# Shaping a minibinder against indolepyruvate ferredoxin oxidoreductase

The surface covered by this binder, on a bacterial indolepyruvate ferredoxin oxidoreductase, is a patchwork of short helices and loops, with hydrophobic side chains lying among arginines, lysines and acidic residues. The 63-residue starting design laid its first two helices across it.

Target sequence: MDKIDFLFVGVGGQGVLTASRLVSSVGFKSGYDVKLTEVHGMAQRGGSVESAVRLAKKVHSPLLSKGEVDFLVAFECLEAARYLEYLKPDGKLLVSDEMLPPLSVISGKAEYPVDIMDKIKDLGFDFDLVNASKLAKDVGNPKTINIIMMGLLSKYLDIPEDLWIESIKESLPERLHEINLKAFMVGRKYE

Starting binder: QDLEEMEDALFIAALDYAHEGKISLEEYMKLMRELLENAGDEEKFKKVIEKYQKRMEEIKAAQ

Modelled complex:
Amino acid sequence: MDKIDFLFVGVGGQGVLTASRLVSSVGFKSGYDVKLTEVHGMAQRGGSVESAVRLAKKVHSPLLSKGEVDFLVAFECLEAARYLEYLKPDGKLLVSDEMLPPLSVISGKAEYPVDIMDKIKDLGFDFDLVNASKLAKDVGNPKTINIIMMGLLSKYLDIPEDLWIESIKESLPERLHEINLKAFMVGRKYE
Amino acid sequence: QDLEEMEDALFIAALDYAHEGKISLEEYMKLMRELLENAGDEEKFKKVIEKYQKRMEEIKAAQ
Repeated sequence: MDKIDFLFVGVGGQGVLTASRLVSSVGFKSGYDVKLTEVHGMAQRGGSVESAVRLAKKVHSPLLSKGEVDFLVAFECLEAARYLEYLKPDGKLLVSDEMLPPLSVISGKAEYPVDIMDKIKDLGFDFDLVNASKLAKDVGNPKTINIIMMGLLSKYLDIPEDLWIESIKESLPERLHEINLKAFMVGRKYE
Repeated sequence: QDLEEMEDALFIAALDYAHEGKISLEEYMKLMRELLENAGDEEKFKKVIEKYQKRMEEIKAAQ
């Protein structure tokens, strides 16, 4: 694996930055050179949050280019559509089935397109769409959505499970370890 | 804030038009690229929004 580019997107409060930091930690433990870029869109783009991670044998460029992303991981459906142009033609799109109206919808200037994932599919994009909110509730903590999505992502990476577990324990307070390890395994075993 | 709301309305409308075949997927992707590339420059961002709003209006008028 020479280089793997990730883009994590969503809205504030969904744990986007926690997810990108986790993948950075896992990549570092796996022996990659790691570049993490965190973008706070809330000050400039309403509630949107994005974070990019590059894993490589040697990182030469600090910024992702359009059409170079191997994994687009979206915690919100509209944000998945917003960032589609970053995804490689053969890249993987992983979407948490969340529809969180942005200010433009709340203010009445736009209508949330509830069929947006169907439209994306009709346009020729393949994706995994996961009701991670339901899975997180079943696990026992609705705040584990982001870790469930990391479990799903881990299926596509040749990185040992133990490094993911170790990184989760290092990234989260001890009181959150057990529930988030359960959440990770739910995502990793998701069909 | 007004620009971000205008961006959302534009992006959603453009996706609908692409899905309906009124613009190509390539044109939709170019629109999104220009919005994201110029997000850090308010003056350029506003010009991109206005350009594509006019484009969408022209398509609507041509029915």

Every structure here was predicted, and every verdict on binding was computed from those models, with nothing measured. Each round mutated the template, meaning the best design up to that point.

## Along helices 1 and 2

Round 1 was M29→H/L35→D. On the binder's second helix, M29 rested against target L84 and E85, while L35 had no consistent partner. Adding the pair was predicted to make binding much weaker. No reliable bound structure emerged, though losing two hydrophobic side chains may have hurt both the interface and the binder's own packing.

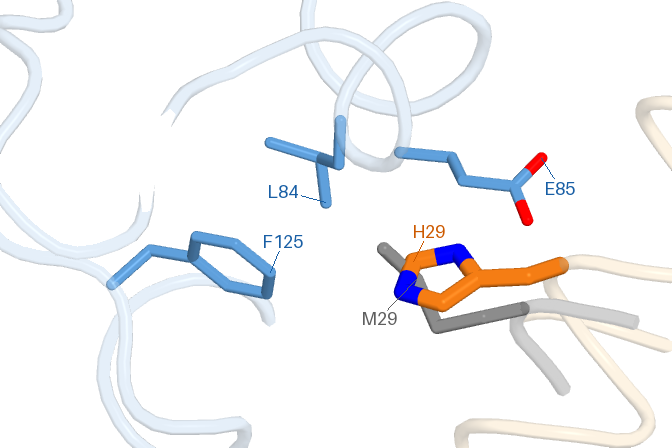
M29→H beside target L84, E85 and F125, with the old side chain gray, the new one orange and target residues blue. The close-ups each come from a single predicted structure, whose polar contacts are dashed; only those that persist from model to model count as bonds in the text.

Round 2 tried D8→Q/L25→W/E37→K. Binder D8 formed a salt bridge with target R82 and a hydrogen bond with S104, L25 touched target L123 and F125, and E37 paired with target K66. Against the template, the trio lowered predicted affinity sharply. The model could not place this variant with confidence. A bulky tryptophan and a lysine facing another lysine were both plausible liabilities.

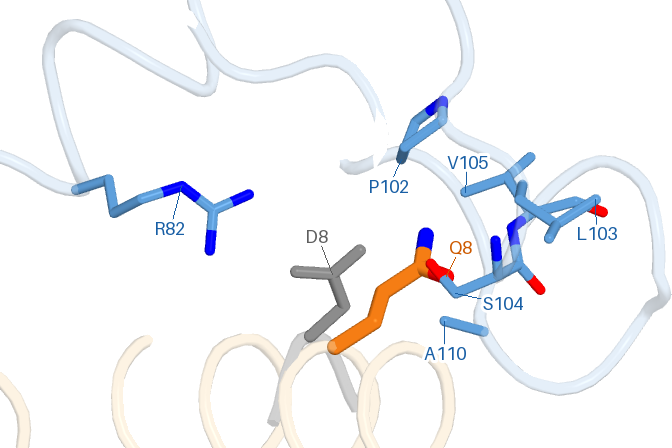
D8→Q near target R82, P102 and S104, with the variant overlaid on the earlier design's pose.

Round 3 made one mutation, A18→M, where the helix 1 alanine just grazed target L123. In the model, it appeared to impair binding severely. No dependable pose remained, suggesting too little room for a long side chain.

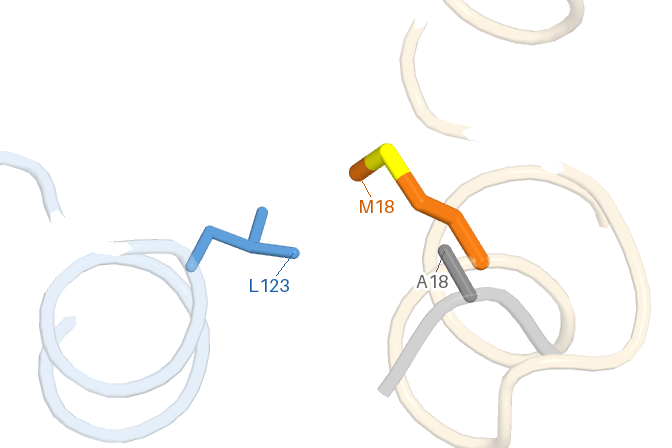
A18→M next to target L123.

Round 4 paired D2→I/M32→E. Binder D2 had no regular contact, and M32 leaned on target R82. The pair likely made a looser binder than the template. Its placement was uncertain, but a glutamate may have been a poor substitute for methionine's nonpolar packing, even beside an arginine.

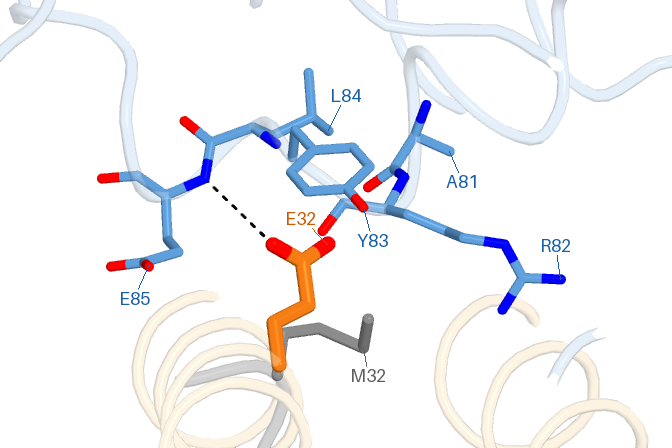
M32→E alongside target residues A81 through E85.

Round 5 changed helix 1 with E4→Q/E7→K/H19→D. Binder E4 touched target R45 and hydrogen-bonded to the G46 backbone, E7 bridged to target R45 and R82, and H19 lay against target K119 while hydrogen-bonding to D122. These mutations were expected to make binding far weaker. No convincing complex formed. Repulsion was a reasonable suspect, with a lysine put near arginines and an aspartate near another aspartate.

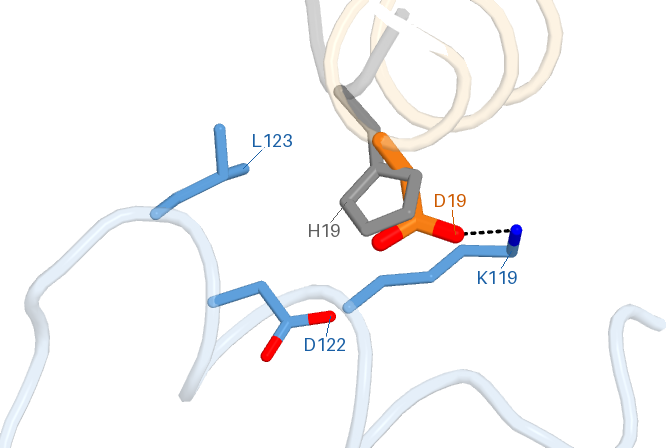
H19→D near target K119, D122 and L123.

Round 6 brought F11→L/H19→I/K51→E. Binder F11 sat against target L78, A81 and R82, H19 met target K119 and D122, and K51 in helix 3 had no lasting contact. Relative to the template, modelled affinity fell. The leucine no longer reached A81, the isoleucine touched K119 and L123 but lost the D122 hydrogen bond, and E51 remained unengaged. Either loss could have outweighed the new packing by binder L15 on target K119 and L123.

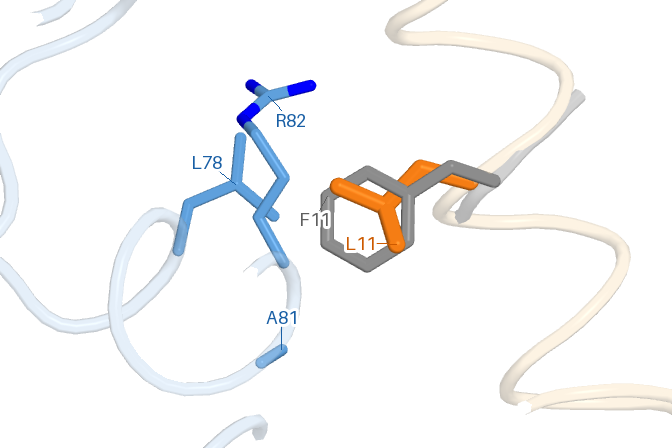
F11→L against target L78, A81 and R82.

## The patch around target E85

Round 7 tested L36→H alone. This helix 2 leucine lay against target Y83, E85 and Y86. The mutation appeared to enhance modelled binding greatly, and the variant became the template. Histidine kept those neighbors and added a hydrogen bond to E85. Its ring probably suited a site that offered both aromatic surface and a polar partner.

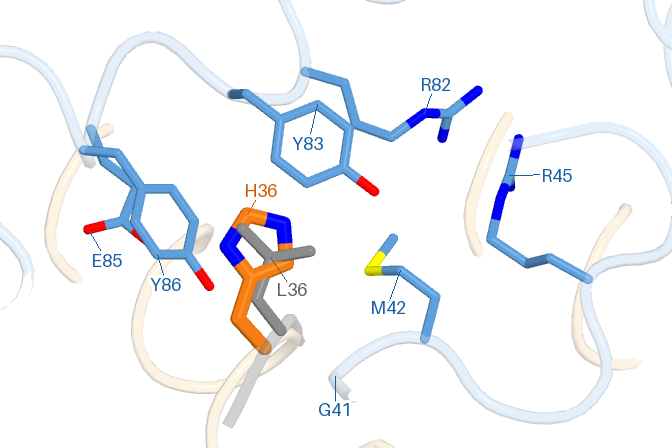
L36→H among target R82, Y83, E85 and Y86.

Round 8 combined F11→Y/H36→F/E42→R. Binder F11 covered target L78, A81 and R82, H36 held its bond to target E85, and E42 in helix 3 had no fixed partner. The result was likely a much looser binder, and it lacked a trustworthy pose. Phenylalanine could not supply histidine's hydrogen bond, although the tyrosine hydroxyl or the charge reversal might also have mattered.

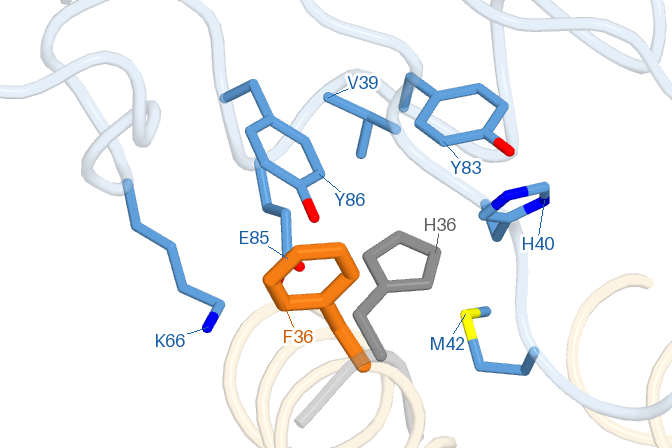
H36→F near target K66, Y83, E85 and Y86.

Round 9 applied F11→D/H19→D/H36→N, replacing the binder rings that met target L78, D122 and E85, respectively. Adding these was predicted to weaken binding greatly. The binder found no clear position. Small polar side chains presumably could not replace so much packing surface.

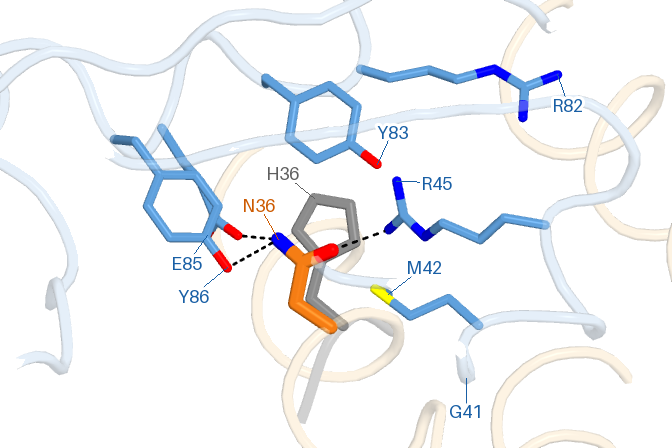
H36→N near target R82, Y83, E85 and Y86.

Round 10 introduced A13→L/M29→F. Binder A13 made no sustained contact, while M29 by now touched target L84, E85 and F125. With the template as baseline, the pair raised predicted affinity and was carried forward. F29 kept the same partners and L13 stayed off the target, while binder E7 lost its bridge to target R45 and H36 its packing on E85. The aromatic ring may have fitted better, or leucine may have steadied the binder, but the contacts did not settle which.

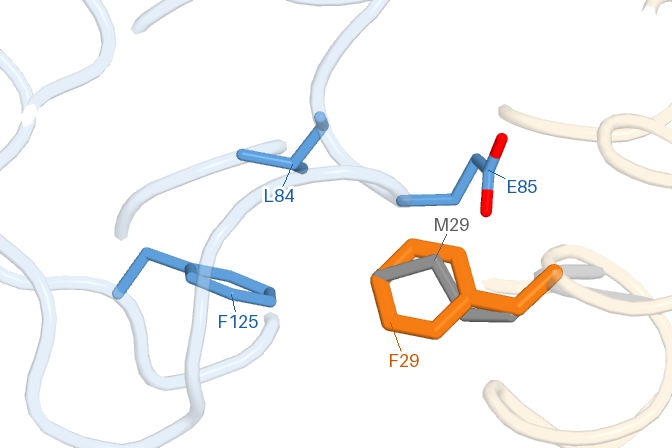
M29→F beside target L84, E85 and F125.

## Helix 1 and the target's P102–S104 stretch

Round 11 was D8→P/F11→I/E42→M. Binder D8 engaged target R82 and S104, F11 spanned target L78, A81 and R82, and E42 brushed target R45. Together, the mutations appeared to impair modelled binding. Proline touched only target P102, isoleucine only L78, and methionine nothing consistently. Binder H36 also traded its bonds with target E85 and the R82 backbone for one with E50. Reduced coverage and proline's tendency to distort helices were likely costs.

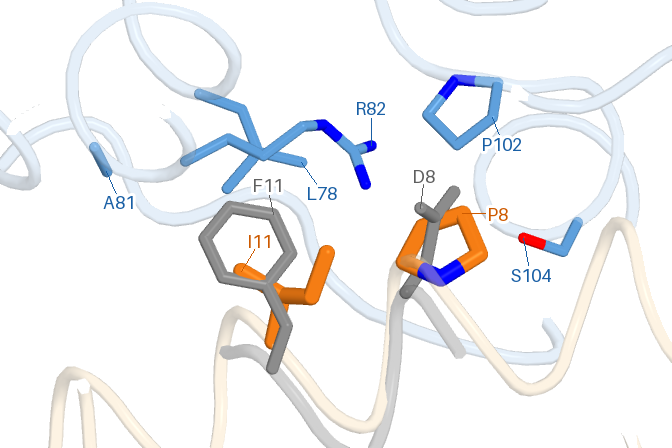
D8→P/F11→I facing target L78, A81, R82, P102 and S104.

Round 12 tried D8→Q/A9→E. Binder D8 had its links to target R82 and S104, and A9 skimmed target K109 and A110. The design was likely neither tighter nor looser than the template, which stayed. Glutamine gave up the salt bridge but packed on target P102 and hydrogen-bonded to S104 and the L103 and S104 backbone, while E9 hardly engaged. Binder R33 gained a bridge to target E85 as H36 lost its bond there, so gains and losses may have cancelled.

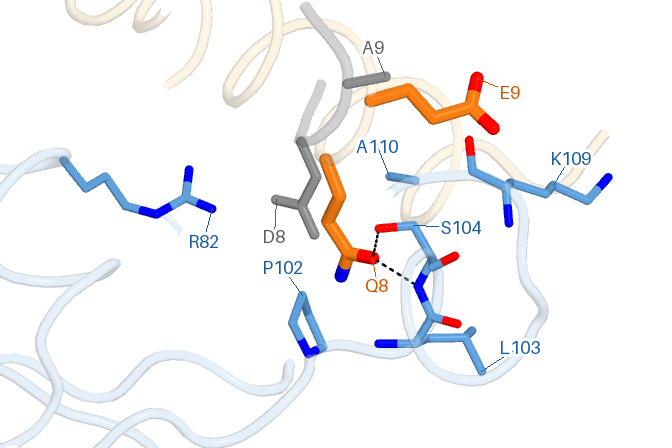
D8→Q/A9→E near target R82, P102, L103, S104, K109 and A110.

Round 13 used D8→Q/E26→K/F45→Y. Binder D8 still held target R82 and S104, E26 had no stable contact, and F45 in helix 3 rested on target M42 and R45. Adding all three was expected to tighten binding, and this became the template. Q8 packed on target P102 and bonded to S104's side chain and backbone, Y45 kept its predecessor's partners, and K26 stayed free. Binder R33 again paired with target E85. Since glutamine had also featured in the neutral round 12, its companions may have mattered, but no mutation could be credited alone.

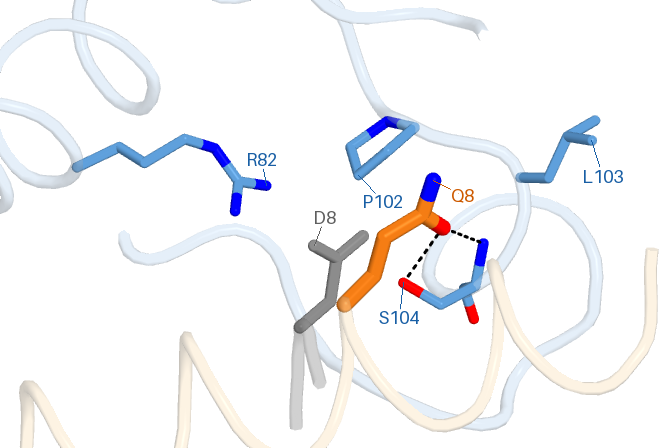
D8→Q beside target R82, P102, L103 and S104.

## Helix 2 and the target's G41–R45 stretch

Round 14 made the single mutation L35→W, at a binder leucine that only brushed target M42. Compared with the template, predicted affinity dropped steeply. Tryptophan reached target R82 and binder E42 gained a bridge to target R45, but binder A39 lost its packing on that arginine. The large ring may have disturbed a fit that leucine supported.

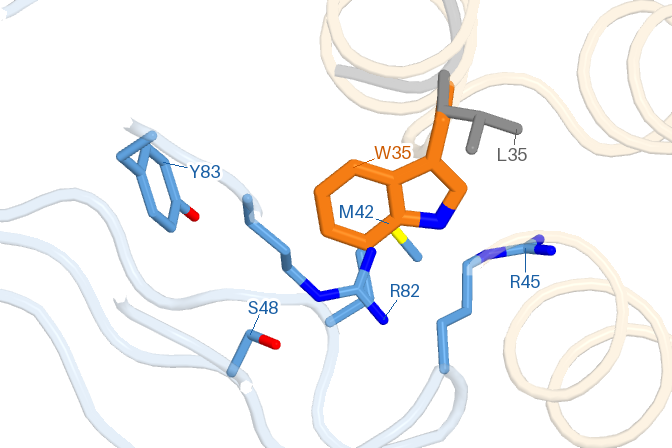
L35→W among target M42, R45, S48, R82 and Y83.

Round 15 combined Q8→N/R33→Q/A39→Y. Binder Q8 held target P102 and S104, R33 paired with target E85, and A39 nestled against target G41, M42 and R45, its backbone hydrogen-bonded to R45. The set appeared to impair modelled binding badly. Asparagine bonded to target R82 instead of S104, glutamine touched target K66 in place of E85, and tyrosine exchanged R45 for the target's Q44 backbone. Binder E4 also lost its bridge to R45. The replacement contacts apparently could not compensate.

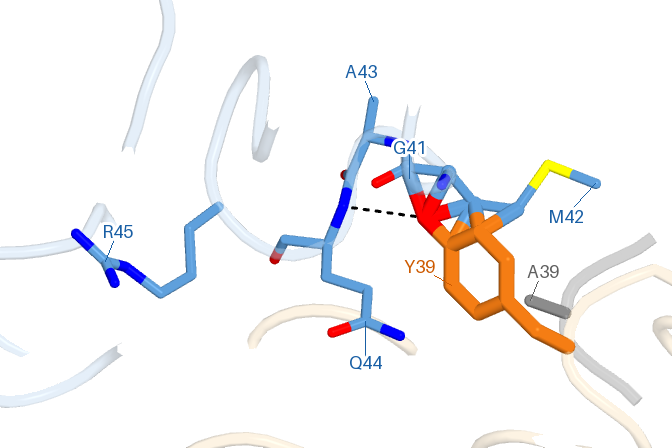
A39→Y against target G41, M42, A43, Q44 and R45.

## The interface as a whole

The best design came from round 13 and carried D8→Q/A13→L/E26→K/M29→F/L36→H/F45→Y. It had a confidently modelled interface and was predicted to bind far better than the start.

Final binder: QDLEEMEQALFILALDYAHEGKISLKEYFKLMRELHENAGDEEKYKKVIEKYQKRMEEIKAAQ

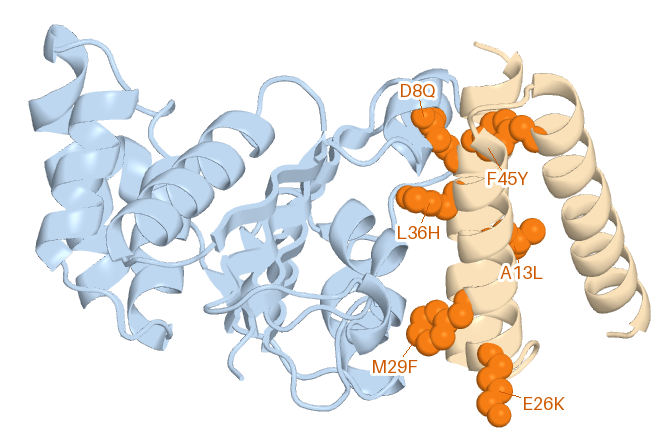
The final complex, with the target pale blue, the binder pale orange and side chains changed from the start shown as orange spheres.

The predictions favored a hydrophobic center, with binder F11, I12 and L15 over target L78, A81, P113 and I116, F29 against target L84 and F125, and M32 on target R82. Around it, acidic binder residues at 4, 5, 7 and 16 met target R45, K109, R82 and K119, respectively, and binder R33 met target E85. Binder position 8 accepted aspartate or glutamine reaching target S104, and an aromatic ring at 45 covered target M42 and R45.

Histidine was favored at binder position 19, facing target D122, and at 36, where it gave the clearest single gain in predicted binding. Its partners there shifted, ending as target G41 and E50, so a ring able to hydrogen-bond seemed more important than any particular pairing.

The models argued most directly against extra bulk at binder positions 18 and 35. With less certainty, because those mutations came in groups, they also favored keeping A39 small, leaving F11 intact, keeping proline out of helix 1 and never setting like charges face to face.